# Designing a minibinder for a Trichonephila DUF1758 protein

How does a small protein grip a helix lined with lysine, arginine, serine and threonine? Water already satisfies these charged and polar groups, so a binder must offer them new partners or pack against the hydrocarbon beneath their tips. That is the problem at this site on a DUF1758 domain-containing protein from Trichonephila.

Target sequence: MDAANQAILERAKKSRSTSRSLVTKQINKLESGISNSADKTTVHEIYMQLISKFEELSTLYKEIESLIDIESLEEEILTREEYRDKFIIWKIRAERYVGSVSNIAIQNSVENQPPNITLPLNSSVSSVLTNQSRVLNSH

Starting binder, 64 residues: SSELEEIYEKYSSLVQEEIEKNPGFNSDRLYSYIDKFFDELVNNGIDVLKYALEYHDKFFALLQ

Computed backbone of the complex, before any changes:
């Protein structure tokens, strides 16, 4: 592997550790908020941060997995999947807690109406939000 | 900060054990311990962003 790709890999690995911890932070905030019956708008905001932080982490994983030695690839994938499993669990729990986005919209009369695309709680399954926002990974 | 140092000592001791036991221990394996360290900081309400660079360097110094 050439020096430029090695530098990219090393930078991405360093960023991965910090990014993982930010995902953990949002999960802990969701857990605490749900356990303490926090306002649904507050939990929805934490949910949006979780989506954003996991998208950033997913971008780092793609970069690392494209550069890392084949011998290290299995361990990288297994640890990535641990974080993805936690993300999915808490994404679903937060969505269930918030329940109806229309209730939040009605309560916050200033908010724009939900998008026309039946934003079902599974919209993140399409990975549109997690993989398309490369601008968020600017340093 | 005494909680931070206690958590660091826990994981740095595990790393030192692995270095002694495993001649193949390298920076890739070190990251699994750094990640667990950072997650434990978050779980204890410690601001990882404040300490990330410092403690990353402390863990990497163990390889020298």
């Amino acid at each position: 592997m050439d020096a430029a790709n090695q530098a990219i890999l090393e930078r991405a690995k360093k960023s991965r550790s910090t990014s993982r911890s930010l995902v953990t932070k949002q999960i802990n905030k969701l857990e605490s908020g749900i356990s303490n019956s926090a306002d649904k708008t507050t939990v929805h905001e934490i949910y949006m941060q979780l989506i954003s932080k996991f998208e950033e982490l997913s971008t780092l994983y793609k970069e690392i997995e494209s550069l890392i030695d084949i011998e290290s690839l299995e361990e990288e994938i297994l640890t990535r999947e641990e974080y993805r499993d936690k993300f999915i669990i808490w994404k679903i729990r937060a969505e269930r807690y918030v329940g109806s986005v229309s209730n939040i919209a009605i309560q916050n009369s200033v908010e724009n109406q939900p998008p026309n695309i039946t934003l079902p709680l599974n919209s993140s399954v399409s990975s549109v939000l997690t993989n398309q926002s490369r601008v968020l990974n600017s340093h | 900060s005494s909680e931070l140092e206690e958590i660091y000592e826990k994981y740095s001791s595990l790393v030192q054990e692995e270095i002694e036991k495993n001649p193949g221990f390298n920076s890739d394996r070190l990251y699994s311990y750094i990640d667990k360290f950072f997650d434990e900081l978050v779980n204890n309400g410690i601001d990882v962003l404040k300490y990330a660079l410092e403690y990353h360097d402390k863990f990497f110094a163990l390889l020298q």

All structures and binding effects here are computed predictions, not measurements. The binder meets the target with its second and third helices. Each variant changes the working design, meaning the best binder so far, and is compared with it.

## The face opposite target Lys13 to Leu22

Should I expect p.Asp35Glu/p.His56Asp to leave binding intact, or alter it? Alter it, for the worse, in the prediction. Binder Asp35 hydrogen-bonds to target Ser17 and forms a salt bridge with target Arg20, while binder His56 rests against target Lys14. The variant cannot be placed reliably, so its contacts are unknown. The longer acid may fit poorly, or the ring may be missed.

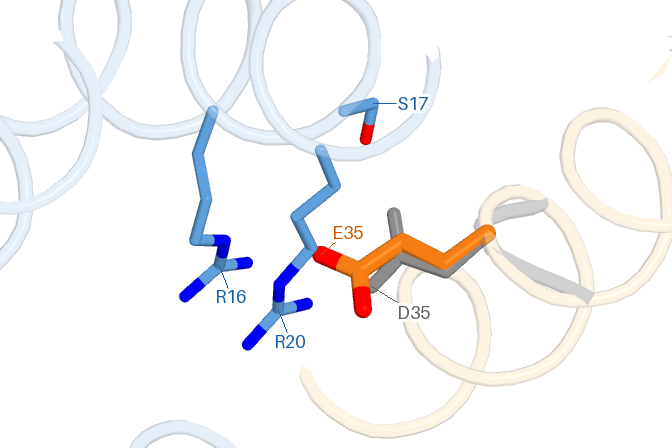
Binder p.Asp35Glu overlaid on the earlier pose near target Ser17 and Arg20, with the old side chain gray, the new orange and target residues blue. The close-ups each come from a single predicted structure, whose polar contacts are dashed; some don't hold up in repeat predictions, and the text doesn't count them.

Does p.Tyr31Gln/p.Ile34Trp make the binder stickier? No, it is predicted to be far less sticky. Binder Tyr31 lies against target Lys13 and Lys14, and binder Ile34 only grazes target Ser17. No dependable complex emerges. Glutamine gives up a broad packing surface, and tryptophan may be too bulky.

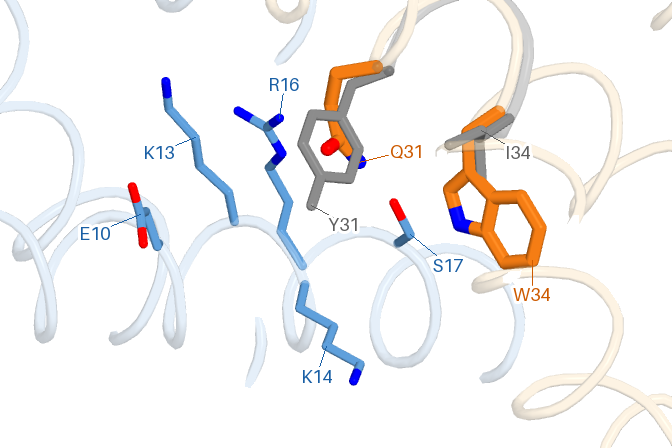
Overlay of p.Tyr31Gln/p.Ile34Trp near target Lys13, Lys14 and Ser17.

Would dropping p.Tyr31Phe/p.Leu49Glu mean missing a better binder? Yes, it is predicted to bind far better, and it becomes the working design. Binder Phe31 keeps both lysine contacts and adds target Ser17, while binder Glu49 touches target Leu22 as leucine did.

Elsewhere, binder Asp39 trades hydrogen bonds to target Thr24 and Tyr83 for a salt bridge with target Arg20. Binder Ala52 and Phe60 gain contact with target Thr18 and Lys14 respectively, and binder Val42 loses target Thr24. Removing the hydroxyl may let the ring settle better, and glutamate may suit this positively charged face, but neither change is tested alone.

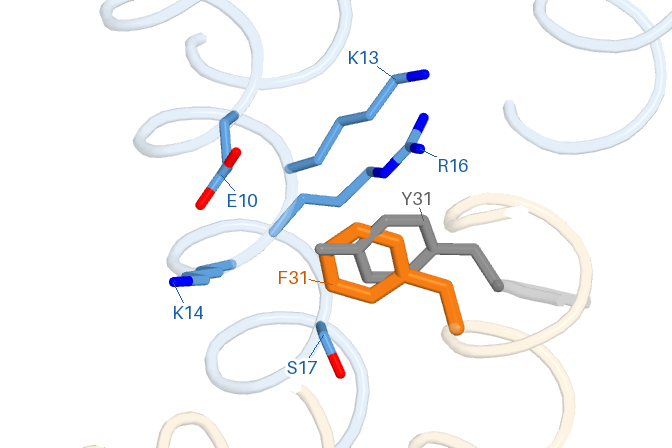
Binder p.Tyr31Phe beside target Lys13, Lys14 and Ser17.

Is p.Glu49Gln/p.Phe60Tyr a gain or a loss for binding? A large predicted loss. Binder Glu49 sits against target Leu22 and binder Phe60 against target Lys14, but the variant's placement is uncertain. Both shapes are nearly preserved, which suggests that the lost charge or the added hydroxyl matters.

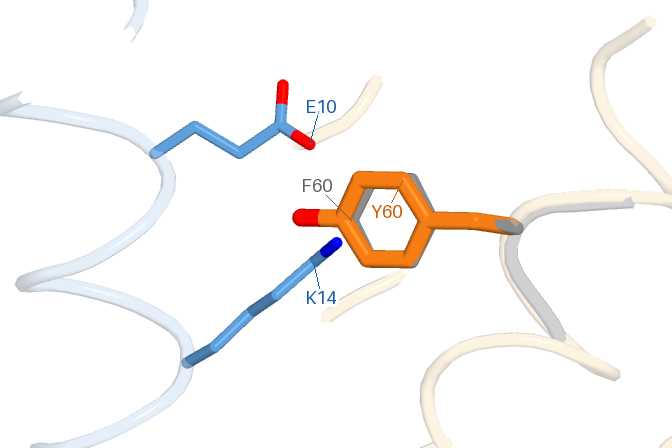
Overlay of p.Phe60Tyr near target Glu10 and Lys14.

Should I expect binding to stay intact with p.Asp35Leu/p.His56Gln? No, expect it to become much worse. Leucine cannot reproduce the side-chain bonds from binder Asp35 to target Ser17 and Arg20, and glutamine removes a ring from beside target Lys14. Either could explain why no convincing complex forms.

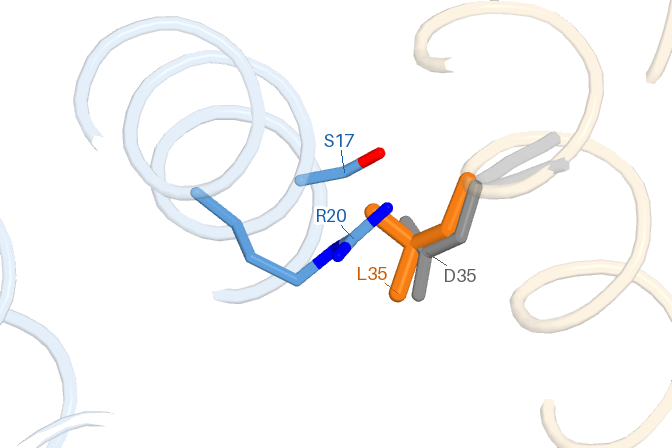
Overlay of p.Asp35Leu near target Ser17 and Arg20.

Does p.His56Arg/p.Phe60Leu make the binder stickier? No, far less sticky, as modelled. Both original binder rings lean on target Lys14, and their replacements cannot be located reliably. Arginine may repel the lysine, while leucine offers its stem no flat face.

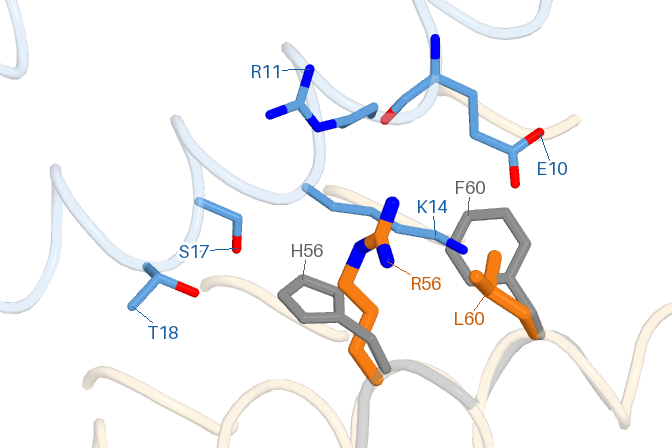
Overlay of p.His56Arg/p.Phe60Leu near target Glu10, Lys14 and Thr18.

Would skipping p.Phe31Tyr/p.Asp35Pro mean missing a better binder? No, predicted binding declines sharply. Binder Phe31 covers target Lys13, Lys14 and Ser17, and binder Asp35 engages target Arg20 through both side chain and backbone. The variant finds no clear placement. Since the starting binder docks with Tyr31, suspicion falls on proline, which removes the acid and tends to break helices.

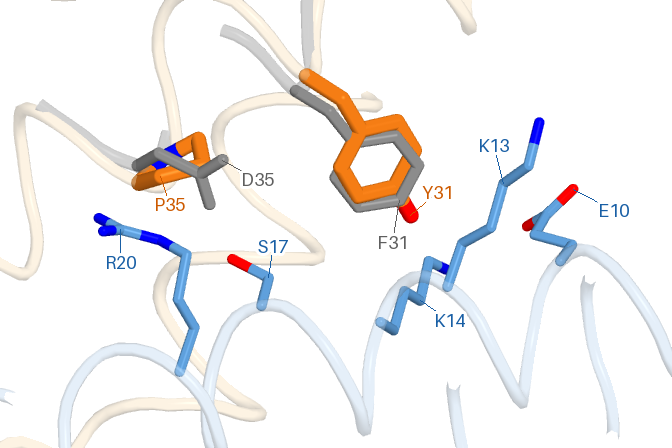
Overlay of p.Phe31Tyr/p.Asp35Pro near target Lys13, Lys14, Ser17 and Arg20.

Would you call p.Glu49Asp/p.His56Arg a gain or a loss? Seemingly a heavy loss in computed binding. The original binder residues touch target Leu22 and Lys14 respectively, and the new contacts are unresolved. Aspartate keeps the charge but has less reach, and arginine again puts a positive charge where it would face a lysine.

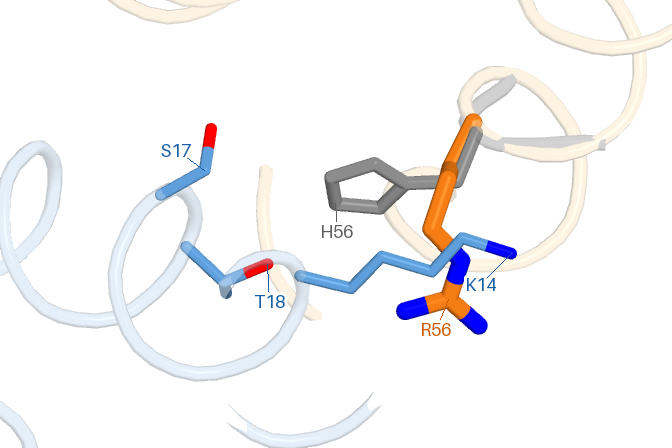
Overlay of p.His56Arg near target Lys14, Ser17 and Thr18.

Should I expect p.Phe31Trp/p.Val48Tyr to preserve binding, or alter it? The prediction shifts greatly for the worse. Binder Phe31 fits against the target's lysine pair, and binder Val48 against target Ser21. Both replacements are larger and may hold the helices apart, though there is no trustworthy pose to confirm this.

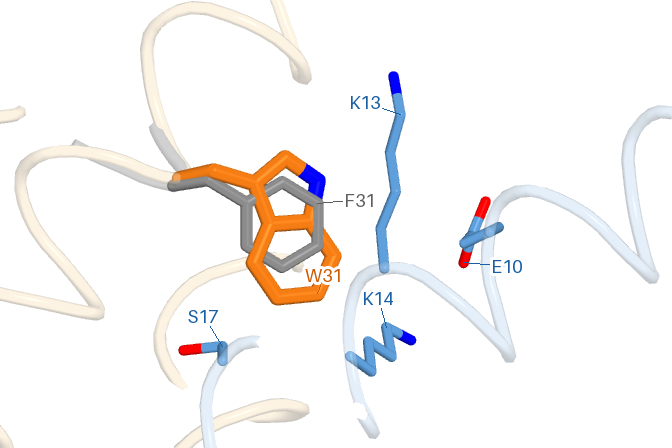
Overlay of p.Phe31Trp near target Lys13, Lys14 and Ser17.

Does p.Asp39Asn/p.His56Phe make the binder stickier? Yes, it is predicted to be stickier, and both changes join the working design. Binder Phe56 keeps histidine's contact with target Lys14 and also reaches target Ser17. Binder Asn39 gives up the salt bridge to target Arg20 and merely brushes target Thr24.

Binder Val42 regains target Thr24, while binder Phe31, Asp35 and Ala52 lose their packing against target Ser17, Arg20 and Thr18 respectively. The salt bridge from binder Asp35 survives. A more hydrophobic ring on the lysine's stem plausibly outweighs these losses, although asparagine may contribute too.

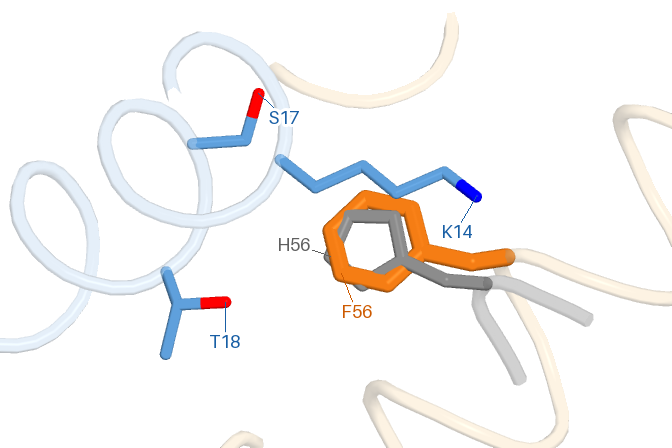
Binder p.His56Phe beside target Lys14, Ser17 and Thr18.

## The two ends, near target Glu10 and Lys25

Would dropping p.Val42Leu/p.Phe60Lys mean missing a better binder? No, modelled binding falls steeply. Binder Val42 nestles among target Ser21, Thr24 and Lys25, and binder Phe60 now contacts both target Glu10 and Lys14. The variant has no settled position. Leucine may crowd one end, while lysine may be repelled by target Lys14 at the other.

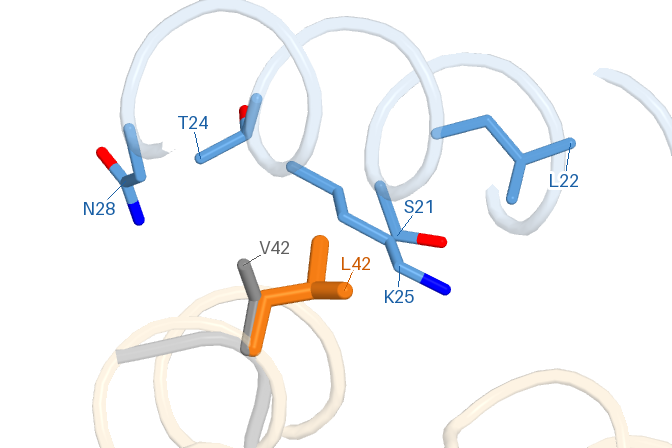
Overlay of p.Val42Leu near target Ser21, Thr24 and Lys25.

Is p.Val48His/p.Phe60Lys a gain or a loss? A large loss, by prediction. Histidine puts a bigger, polar group where binder Val48 meets target Ser21, and the complex is again uncertain. This variant and the previous one both lose binder Phe60, so neither shows that its valine is essential.

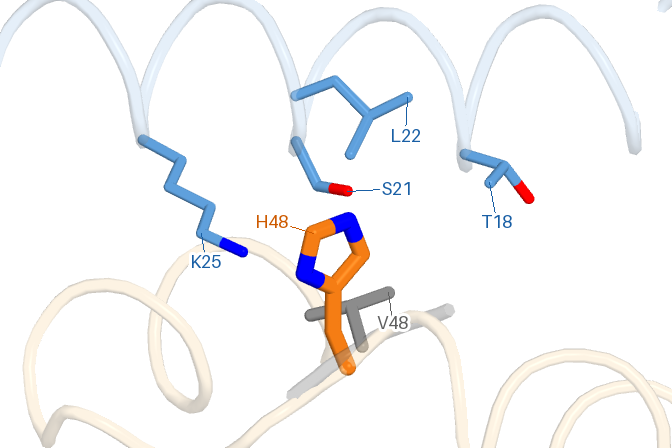
Overlay of p.Val48His near target Ser21, Leu22 and Lys25.

Should I expect p.Phe31Gln/p.Glu49Tyr to leave binding intact? No, it is predicted to become far worse. The binder loses a ring against target Lys13 and Lys14 and an acid beside target Leu22, with no reliable new contacts to inspect. Both variants carrying binder Gln31 fare badly, consistent with a preference for a ring there.

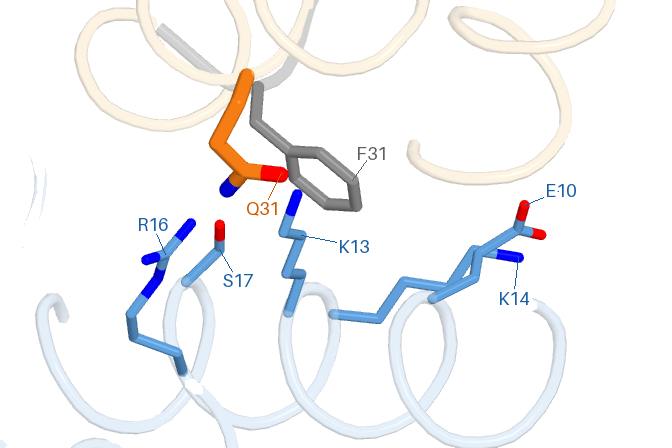
Overlay of p.Phe31Gln near target Lys13, Lys14 and Ser17.

## The third helix over target Lys14

Does p.Phe56Glu/p.Phe60Ser make the binder stickier? No, it is computed to be much less sticky. The two binder rings share target Lys14, and without them no dependable pose appears. Glutamate could in principle pair with lysine, but covering the lysine's stem seems more valuable here.

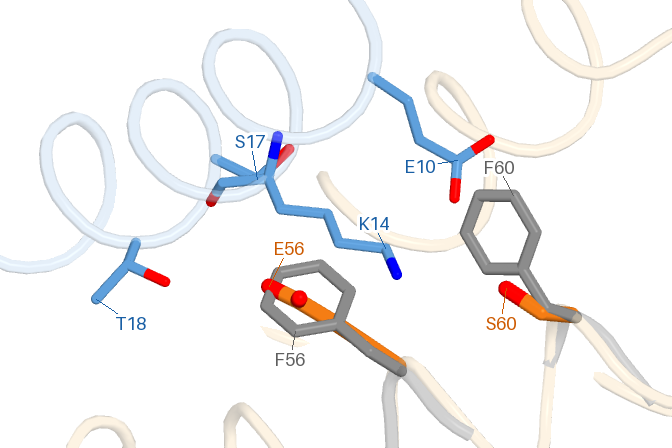
Overlay of p.Phe56Glu/p.Phe60Ser near target Glu10, Lys14 and Ser17.

Would passing over p.Asp35Gln/p.Phe56Asp mean missing a better binder? No, predicted binding is far weaker. Glutamine cannot keep binder Asp35's salt bridge to target Arg20, and aspartate offers little of binder Phe56's surface to target Lys14 and Ser17. With the pose in doubt, either loss could be responsible.

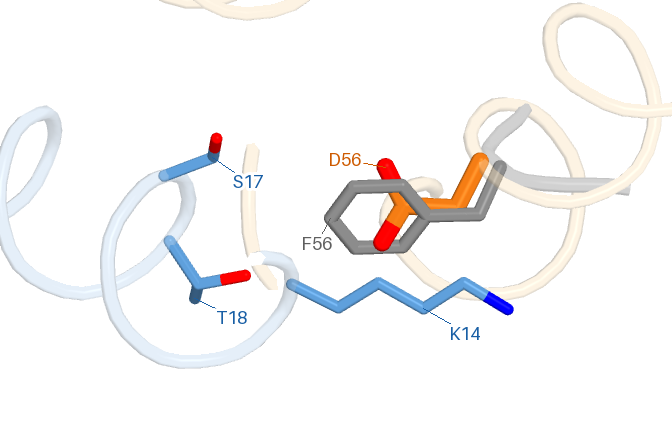
Overlay of p.Phe56Asp near target Lys14, Ser17 and Thr18.

Would you judge p.Asn39Leu/p.Phe56Leu a gain or a loss? Seemingly a large loss in predicted binding. Binder Leu39 skims target Thr24 just as asparagine does, and binder Leu56 keeps target Lys14 but loses target Ser17. So small a difference in contacts hardly explains the drop, though it suggests that hydrophobicity alone may not suffice at binder position 56.

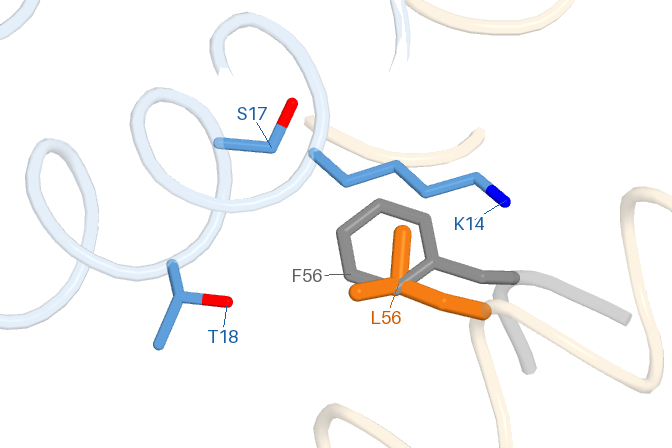
Binder p.Phe56Leu beside target Lys14, Ser17 and Thr18.

Should I expect p.Phe56Asp/p.Phe60Glu to preserve binding, or alter it? Expect it to become much worse. Acids replace the binder rings that cover target Glu10, Lys14 and Ser17, and the variant cannot be positioned with confidence. Attraction to the lysine apparently fails to repay the lost packing, and target Glu10 may repel binder Glu60.

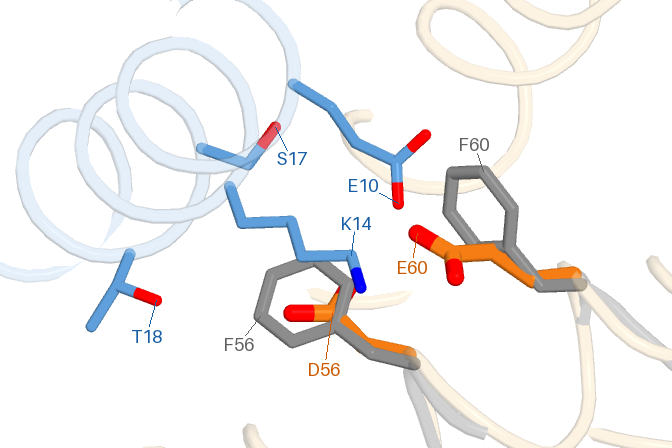
Overlay of p.Phe56Asp/p.Phe60Glu near target Glu10, Lys14 and Ser17.

## The whole interface

The best design carries p.Tyr31Phe/p.Asp39Asn/p.Leu49Glu/p.His56Phe. It is predicted to bind far better than the start, with a confidently modelled interface.

Final sequence: SSELEEIYEKYSSLVQEEIEKNPGFNSDRLFSYIDKFFNELVNNGIDVEKYALEYFDKFFALLQ

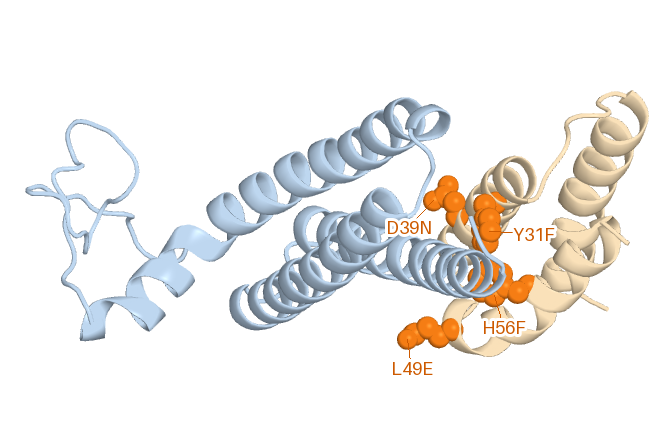
The final complex, with the target pale blue, the binder pale orange and side chains that differ from the start as orange spheres.

What does this target want from a binder? Because the changes come in pairs, preferences at single positions are inferences. The predictions favor phenylalanines at binder positions 31, 56 and 60, gathered around target Lys14, and a short acid at binder position 35 for target Ser17 and Arg20.

Farther along, they favor compact binder valines at 42 and 48 against target Ser21, and binder Glu49 beside target Leu22. Binder position 39 can do without its salt bridge. Three binder residues contribute without ever being varied: Asp28 pairs with target Lys13, Phe38 covers target Ser17 and Thr18, and Asn43 hydrogen-bonds to target Asn28.

The predictions disfavor trading the binder's rings for charged, polar or aliphatic side chains, replacing its Asp35, or adding bulk near target Ser21. On this charged helix, they favor covering the lysine stems with flat, nonpolar rings, supported by a few well-placed acids.